The surface covered by this nanobody lay on a glycerol-3-phosphate responsive antiterminator from Eubacteriales. It took in the target's N-terminal strand, a hydrophobic patch beside it and several arginines. Every effect on binding described here, like every structure, was computed rather than measured.

Target sequence: MIRFKHPTVIAAVRTDADFASALTSESRLIFDLMPSIRKVKERTDRAHQAGKRLFLHMDLVEGIGKDAAGLEYVREQGADGIISTRAGMIRPAKETGLLTVQRFFMVDSQSVRTAEETLKTTRADMIEVMPGLLPKVIEKLAVSGRTPVIAGGLIETVEEIRAAFAAGASAVSTAKVELWKNFARLTENVTADD

Starting nanobody, numbered sequentially rather than by an antibody scheme: QLQLVETGGGLVKPGGSLRLSCVVSGFIFGVYYLAWVRQAPGKELEWVSSISLNDGSTYYEDSVKGRFTISTDNAKNTLYLQMSSLKPEDTAVYYCARDLLRGDLFSYWGQGTQVTVSS

Folding the sequences together gives this model.
Amino acid sequence: MIRFKHPTVIAAVRTDADFASALTSESRLIFDLMPSIRKVKERTDRAHQAGKRLFLHMDLVEGIGKDAAGLEYVREQGADGIISTRAGMIRPAKETGLLTVQRFFMVDSQSVRTAEETLKTTRADMIEVMPGLLPKVIEKLAVSGRTPVIAGGLIETVEEIRAAFAAGASAVSTAKVELWKNFARLTENVTADD
Amino acid sequence: QLQLVETGGGLVKPGGSLRLSCVVSGFIFGVYYLAWVRQAPGKELEWVSSISLNDGSTYYEDSVKGRFTISTDNAKNTLYLQMSSLKPEDTAVYYCARDLLRGDLFSYWGQGTQVTVSS
């Protein structure tokens, strides 16, 4: 079982510049959407030094096998978890001791049933729904489970973040640097002294 | 795989004391915090306390501060929660957990240990 105590904004990064921005942001979770064998160790070390956790999107990883050996490699480099659309990645990653985010694209009404059925077998630690602006889908998935729901993709405004959390998402993943802040600061008067 | 097994729960009167234990087995890599979390009947899971495995720093939820003490032994295989001045509101199933973001994100797997505080 995994649990967020507070609504959380996750920094989704692709470039070296965005990764550097995420390290100085208020977001404490980073999703590396373009991991590479050449960067995993360095990025993991820098994230941890900044008090943050790093998840690697394995579907498009460069230079690392999309198998148990590749998962063991990223674990040994210090990665905290992985993201994948593929059940075949999620199950071995859990056995390796990595945290798991299973990503689902919600393209039709069957997508939600497929996600619920697949999650029963993979037992992913978290689920990410794409695109993130699907309040009814978020509500359905959040009500049924002890699995946190992450709203991902195309979230570009504070109001969209607020809507995702109101629907029951535990976290929002966004590539918008301006939104990489503590959620309370995005919606209310917030001080840095927390 | 990381496995966490909680023991030491029981029935205790208000004002009493209890010590919970969590045996940690499997592998741990990177810098970890370990935590106690609890769930009262019909309530959401709430964070209780965390300890850093790197430097021993401790953190407490406000309602337990001064009454509960989190600790580990030198072998780092056992996590403890010493509870004192127990109140009926402390009644819950207590779980030990891996704390990923200093009390803001945690994972737990065990069945927990029941603590019941009643007259």

At the start, CDR3 ran along that strand, with binder Asp104, Phe106 and Tyr108 making backbone hydrogen bonds to target Lys5, Arg3 and Met1, respectively. Binder Leu100 and Leu105 covered the hydrophobic patch.

The first candidate changed phenylalanine 27 to proline, phenylalanine 29 to lysine, aspartate 104 to threonine and leucine 105 to isoleucine, and came out behind the start in the prediction. Binder Phe29 had rested on target Arg75, Asp104 had formed a salt bridge with target Arg28, and Leu105 had covered target Ile2 and Phe4. The variant had no reliable pose, and no single substitution could be blamed.

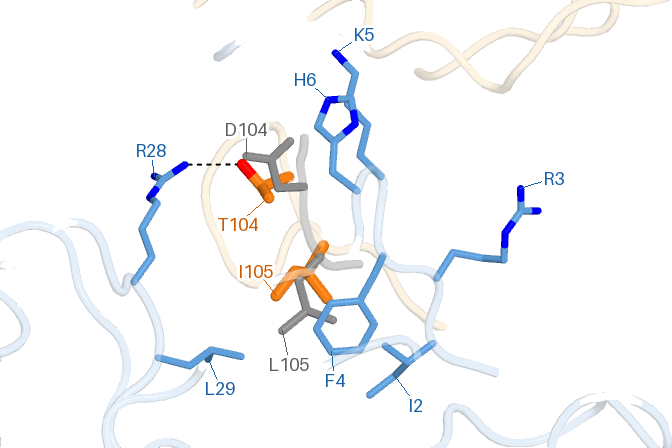
Aspartate 104 to threonine and leucine 105 to isoleucine near target Phe4, Lys5 and Arg28, with old side chains gray, new ones orange and target residues blue. The close-ups each come from a single predicted structure, whose polar contacts are dashed; some don't hold up in repeat predictions, and the text doesn't count them.

Phenylalanine 29 to serine, valine 31 to isoleucine and leucine 101 to alanine were together disfavored by the calculation. Binder Leu101 had lain against target Arg28 and Arg53, while Val31 had no steady partner. Shortening positions 29 and 101 may have removed packing against the target's arginines, though the new placement was uncertain.

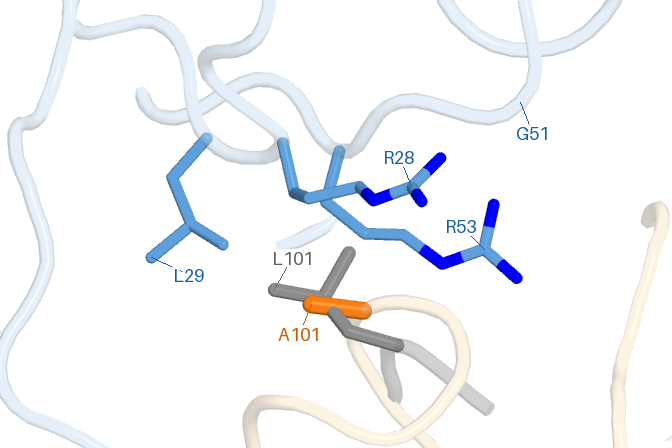
Leucine 101 to alanine near target Arg28 and Arg53.

With leucine 101 to aspartate alone, predicted affinity decreased. An acid might seem suited to target Arg28 and Arg53, but no dependable pose emerged. In this version of the loop, the charge apparently did not repay the loss of leucine's packing.

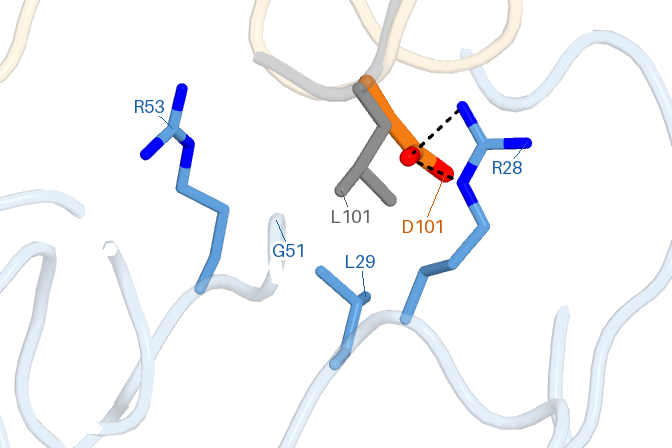
Leucine 101 to aspartate near target Arg28 and Arg53.

The next candidate combined phenylalanine 27 to serine, valine 31 to tyrosine, tyrosine 33 to asparagine and leucine 105 to asparagine, and was less likely to bind, by the model. Its contacts were unresolved. The replaced CDR1 residues had made little or no contact, so one suspect was the polar asparagine at 105, where leucine had met the nonpolar target Ile2 and Phe4.

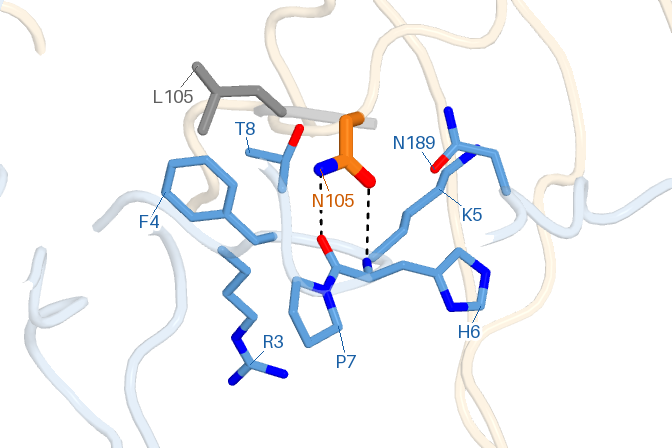
Leucine 105 to asparagine near target Phe4, Lys5 and His6.

Changing aspartate 104 to arginine was expected to hurt. The aspartate had paired with target Arg28, and reversing its charge so near target Arg28 and Lys5 plausibly introduced repulsion, although there was no trustworthy pose to confirm it.

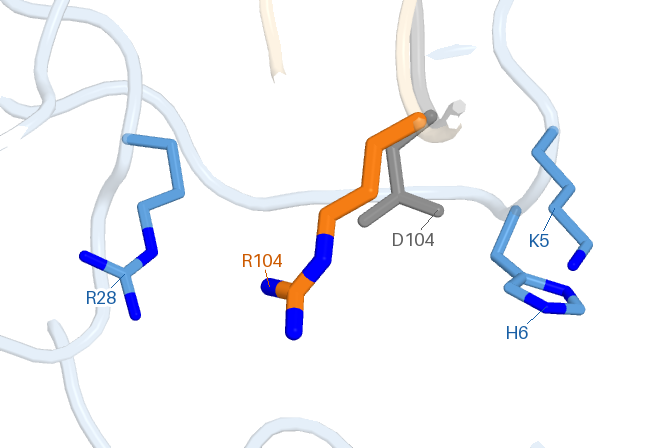
Aspartate 104 to arginine near target Lys5, His6 and Arg28.

A candidate carrying valine 31 to tryptophan, tyrosine 33 to tryptophan, phenylalanine 106 to aspartate and tyrosine 108 to aspartate came out behind in the prediction. Binder Phe106 and Tyr108 had paired with the backbone of target Arg3 and Met1. Aspartate is a poor strand former and may have unsettled that pairing, but the pose was uncertain and the tryptophans could also have contributed.

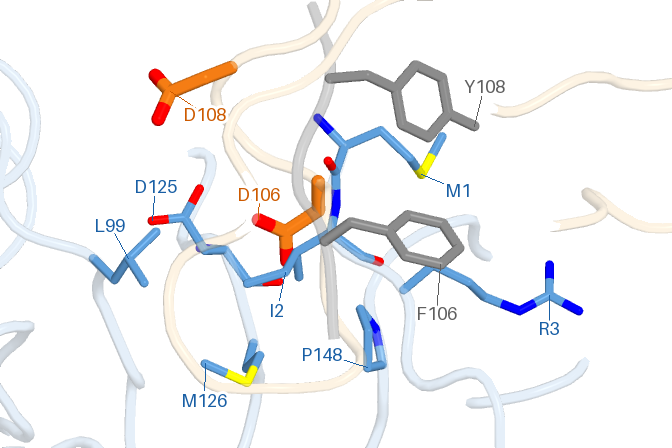
Phenylalanine 106 to aspartate and tyrosine 108 to aspartate near target Met1 and Arg3, with the variant laid onto the earlier design's pose.

Phenylalanine 29 to tyrosine, leucine 101 to phenylalanine and tyrosine 108 to asparagine together decreased predicted affinity. The original side chains had leaned on the target at Arg75, at Arg28 and Arg53, and at Met1, respectively. Without a credible new pose the cause stayed open, and the starting design remained the running best.

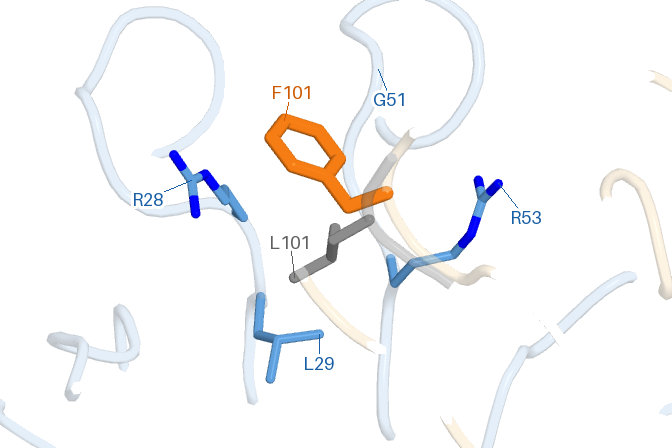
Leucine 101 to phenylalanine near target Arg28 and Arg53.

The next candidate combined leucine 100 to tyrosine, leucine 101 to aspartate, aspartate 104 to tyrosine and phenylalanine 106 to tryptophan, and came out far ahead in the prediction, becoming the running best. Binder Tyr100 kept the contact with target Ile2 and Leu99, though not the backbone hydrogen bond to target Arg53. The salt bridge to target Arg28 passed from position 104 to Asp101. Binder Tyr104 now lay against target Lys5 and Arg28, and Trp106 against target Arg3, both keeping their backbone pairing.

Aromatic rings suit the long, positively charged side chains of lysine and arginine, so the loop may have gained by adding rings while keeping an acid nearby. No substitution could take sole credit, but Asp101, disfavored alone, was evidently acceptable in this company.

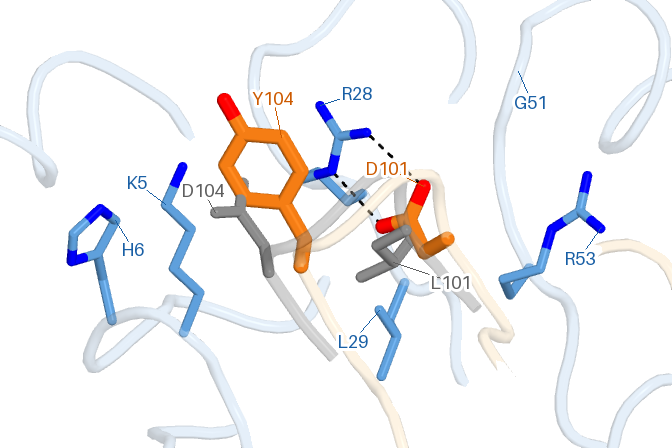
Aspartate 104 to tyrosine and leucine 101 to aspartate near target Lys5, Arg28 and Arg53.

On that background, glycine 30 to glutamate, arginine 102 to tyrosine and glycine 103 to glutamate were strongly disfavored by the calculation. Binder Arg102 had sat near the like charge of target Arg28, and Gly103 had grazed target Lys5, so charge alone would have suggested a gain. The old contacts did not explain the result, and no new ones could be assigned. Perhaps a loop needed glycine's conformational freedom.

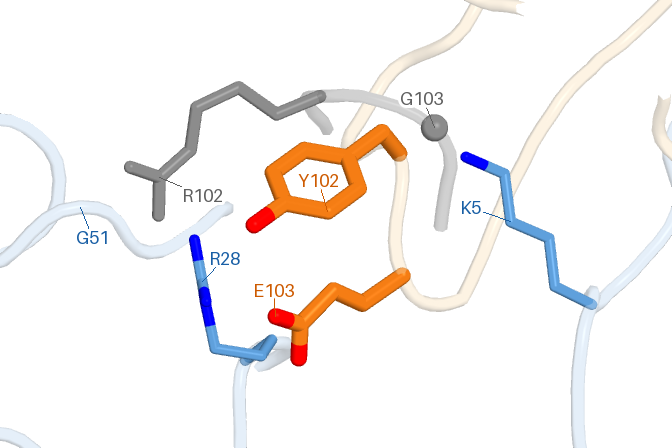
Arginine 102 to tyrosine and glycine 103 to glutamate near target Lys5 and Arg28.

With leucine 105 to tryptophan alone, predicted affinity increased, and the substitution was carried forward. Leucine had reached target Ile2 and Phe4, whereas the indole also met target Leu29, Arg53, Phe55 and Leu99, probably filling the hydrophobic patch more completely. Nearby, binder Tyr100 gained a backbone hydrogen bond to target Arg53, while Tyr104 gained a hydrogen bond to target Arg28 and lost its packing against target Lys5.

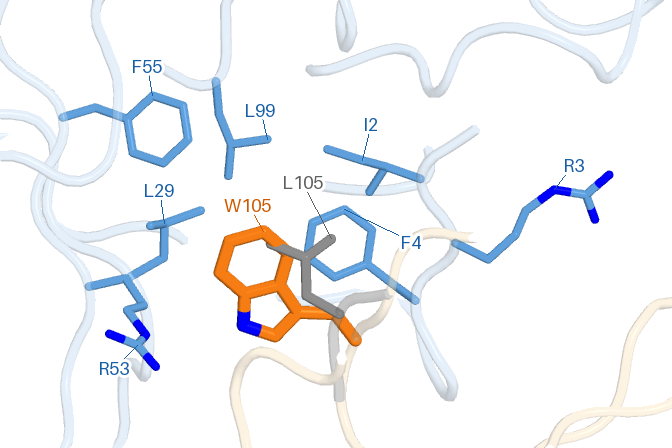
Leucine 105 to tryptophan among target Ile2, Phe4, Leu29, Arg53, Phe55 and Leu99.

Changing phenylalanine 29 to tyrosine left the prediction essentially unchanged, and the running best stood. By now the phenylalanine only brushed target Arg75, and tyrosine merely skimmed target Arg75 and Glu76, with no hydrogen bond to either.

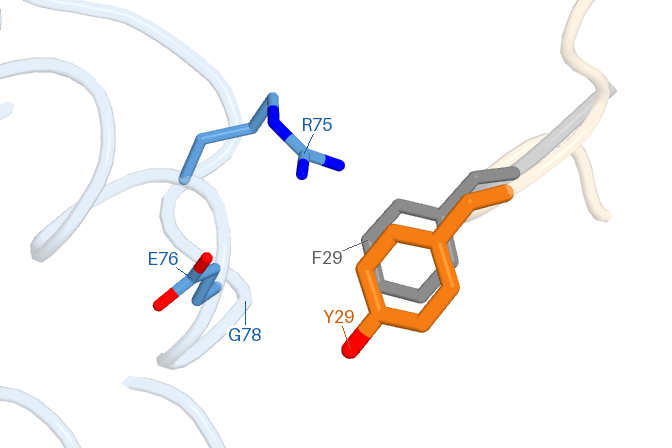
Phenylalanine 29 to tyrosine near target Arg75 and Glu76.

A candidate carrying tyrosine 100 to leucine, tyrosine 104 to aspartate, tryptophan 106 to leucine and serine 107 to aspartate was far less likely to bind, by the model. It removed the rings that had covered target Leu99, Arg28, Arg3 and Lys5, and put a charge where serine had touched target Ile2. Either could have mattered, and the nanobody could not be placed with confidence.

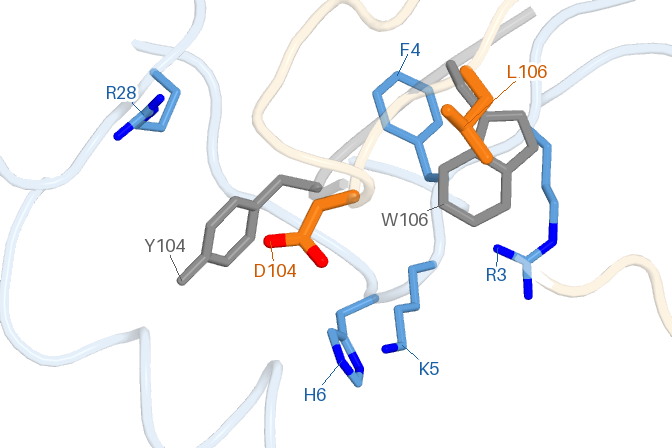
Tyrosine 104 to aspartate and tryptophan 106 to leucine near target Arg3, Lys5 and Arg28.

Tyrosine 104 to glutamine, tryptophan 105 to methionine and serine 107 to tryptophan together decreased predicted affinity sharply. Flexible side chains replaced the rings on target Arg28 and the hydrophobic patch, while a bulky one replaced the serine beside target Ile2. Lost packing and crowding were both plausible, with no settled pose to separate them.

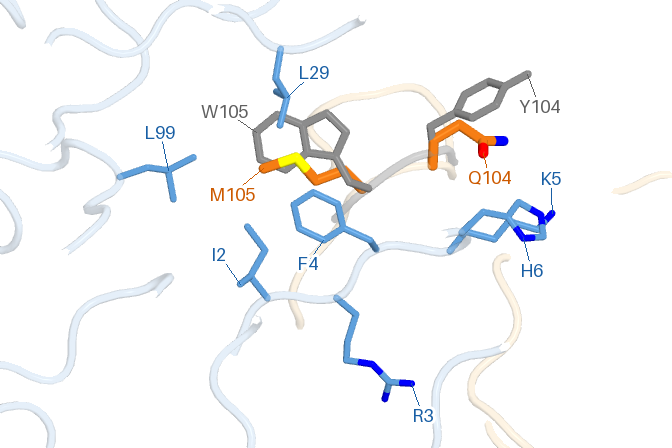
Tryptophan 105 to methionine and tyrosine 104 to glutamine near target Ile2, Phe4 and Lys5.

Tyrosine 104 to phenylalanine came out about level in the prediction and was not kept. The hydrogen bond to target Arg28 disappeared, but the ring still lay against that arginine and the backbone still paired with target Lys5. This suggested that the ring mattered more than its hydroxyl.

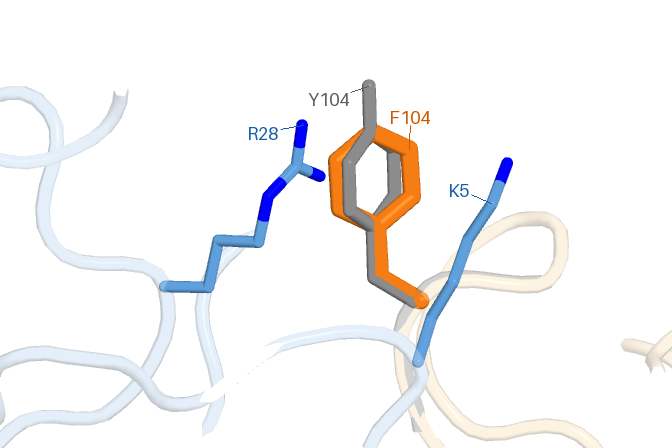
Tyrosine 104 to phenylalanine near target Lys5 and Arg28.

The next candidate combined isoleucine 28 to threonine, phenylalanine 29 to tyrosine and glycine 30 to asparagine, and was favored by the calculation, becoming the running best. This stretch of CDR1 had scarcely touched the target. Now binder Asn30 hydrogen-bonded to target Asp80 and the backbone of target Gly78 and Ala79, Tyr29 lay against target Arg75 and hydrogen-bonded to it, and Thr28 grazed target Gly97. An amide can both donate and accept hydrogen bonds, which suits such a loop. Since Tyr29 alone had made no difference, the gain seemed to require one or both of its new neighbors.

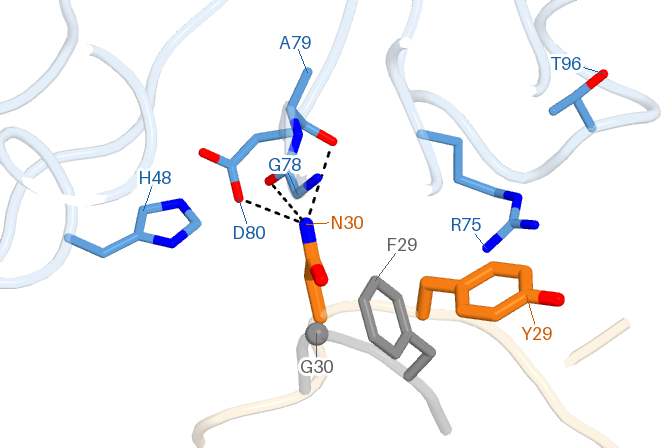
Glycine 30 to asparagine and phenylalanine 29 to tyrosine near target Arg75, Gly78, Ala79 and Asp80.

Changing tyrosine 108 to arginine was expected to hurt. The arginine found a salt bridge with target Asp125, but approached the like charge of target Lys94 and gave up both packing and backbone pairing with target Met1. Binder Trp109 picked up target Met1 and Arg3, yet Trp105 lost target Phe55, and CDR1 lost its hydrogen bonds to target Arg75 and Ala79. The new ion pair apparently did not compensate.

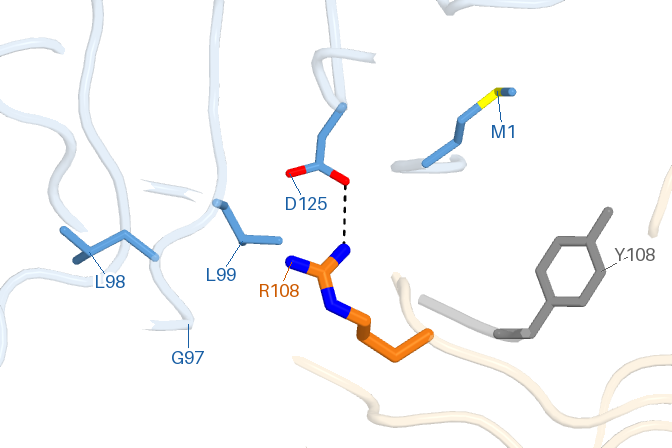
Tyrosine 108 to arginine near target Met1 and Asp125, with the old binder laid onto the new pose.

Tyrosine 32 to arginine came out behind in the prediction. The tyrosine had rested on target Arg53, and arginine kept that contact but brought like charges together, a likely source of the penalty. Binder Tyr29 and Asn30 also lost their hydrogen bonds to target Arg75 and Ala79, respectively.

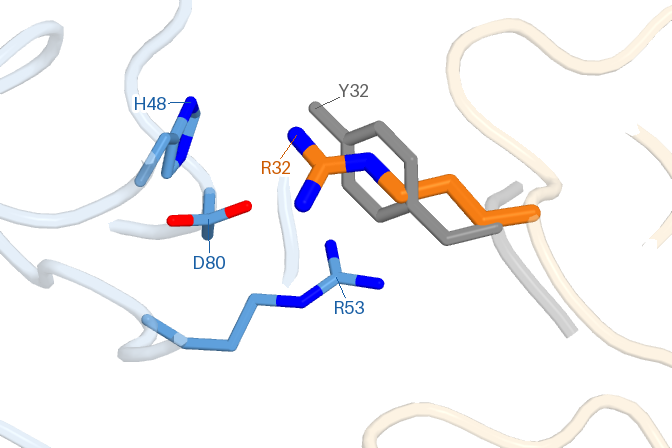
Tyrosine 32 to arginine near target His48, Arg53 and Asp80.

The best design overall carried Thr28, Tyr29 and Asn30 in CDR1, and Tyr100, Asp101, Tyr104, Trp105 and Trp106 in CDR3. It came out far ahead of the start in the prediction, with a confidently modelled interface.

Final sequence: QLQLVETGGGLVKPGGSLRLSCVVSGFTYNVYYLAWVRQAPGKELEWVSSISLNDGSTYYEDSVKGRFTISTDNAKNTLYLQMSSLKPEDTAVYYCARDYDRGYWWSYWGQGTQVTVSS

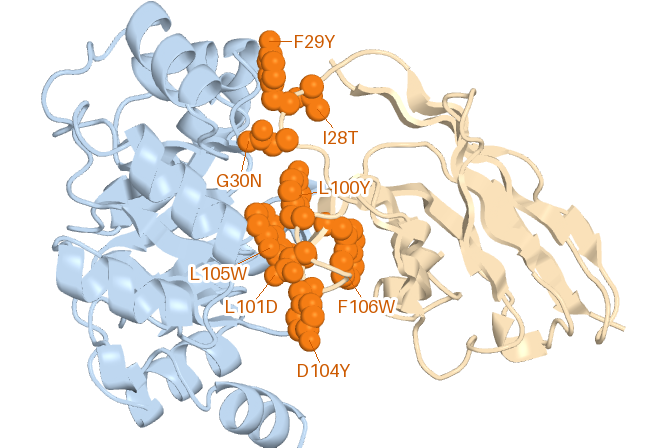
The whole final complex, with the target pale blue, the binder pale orange and side chains that differ from the start as orange spheres.

Against this target, the predictions favored a CDR3 whose backbone at 104, 106 and 108 paired with the N-terminal strand, with tryptophan at 105 spanning the hydrophobic patch, the only gain traced to a single substitution. They favored a ring at 104 against target Arg28, tyrosine or phenylalanine alike. Aromatics at 100 and 106 and an acid at 101 were favored as part of a group with that ring, although the acid alone was not. In CDR1, they preferred Thr28, Tyr29 and Asn30 as a set, offering hydrogen bonds to target Arg75 and the loop beyond it.

The predictions argued against arginine at binder positions 32, 104 and 108, each near a positive charge on the target, and for keeping tyrosine at 32 and 108. Less directly, since the evidence came from combined substitutions, they also argued against stripping CDR3 of its rings or placing a polar side chain at 105.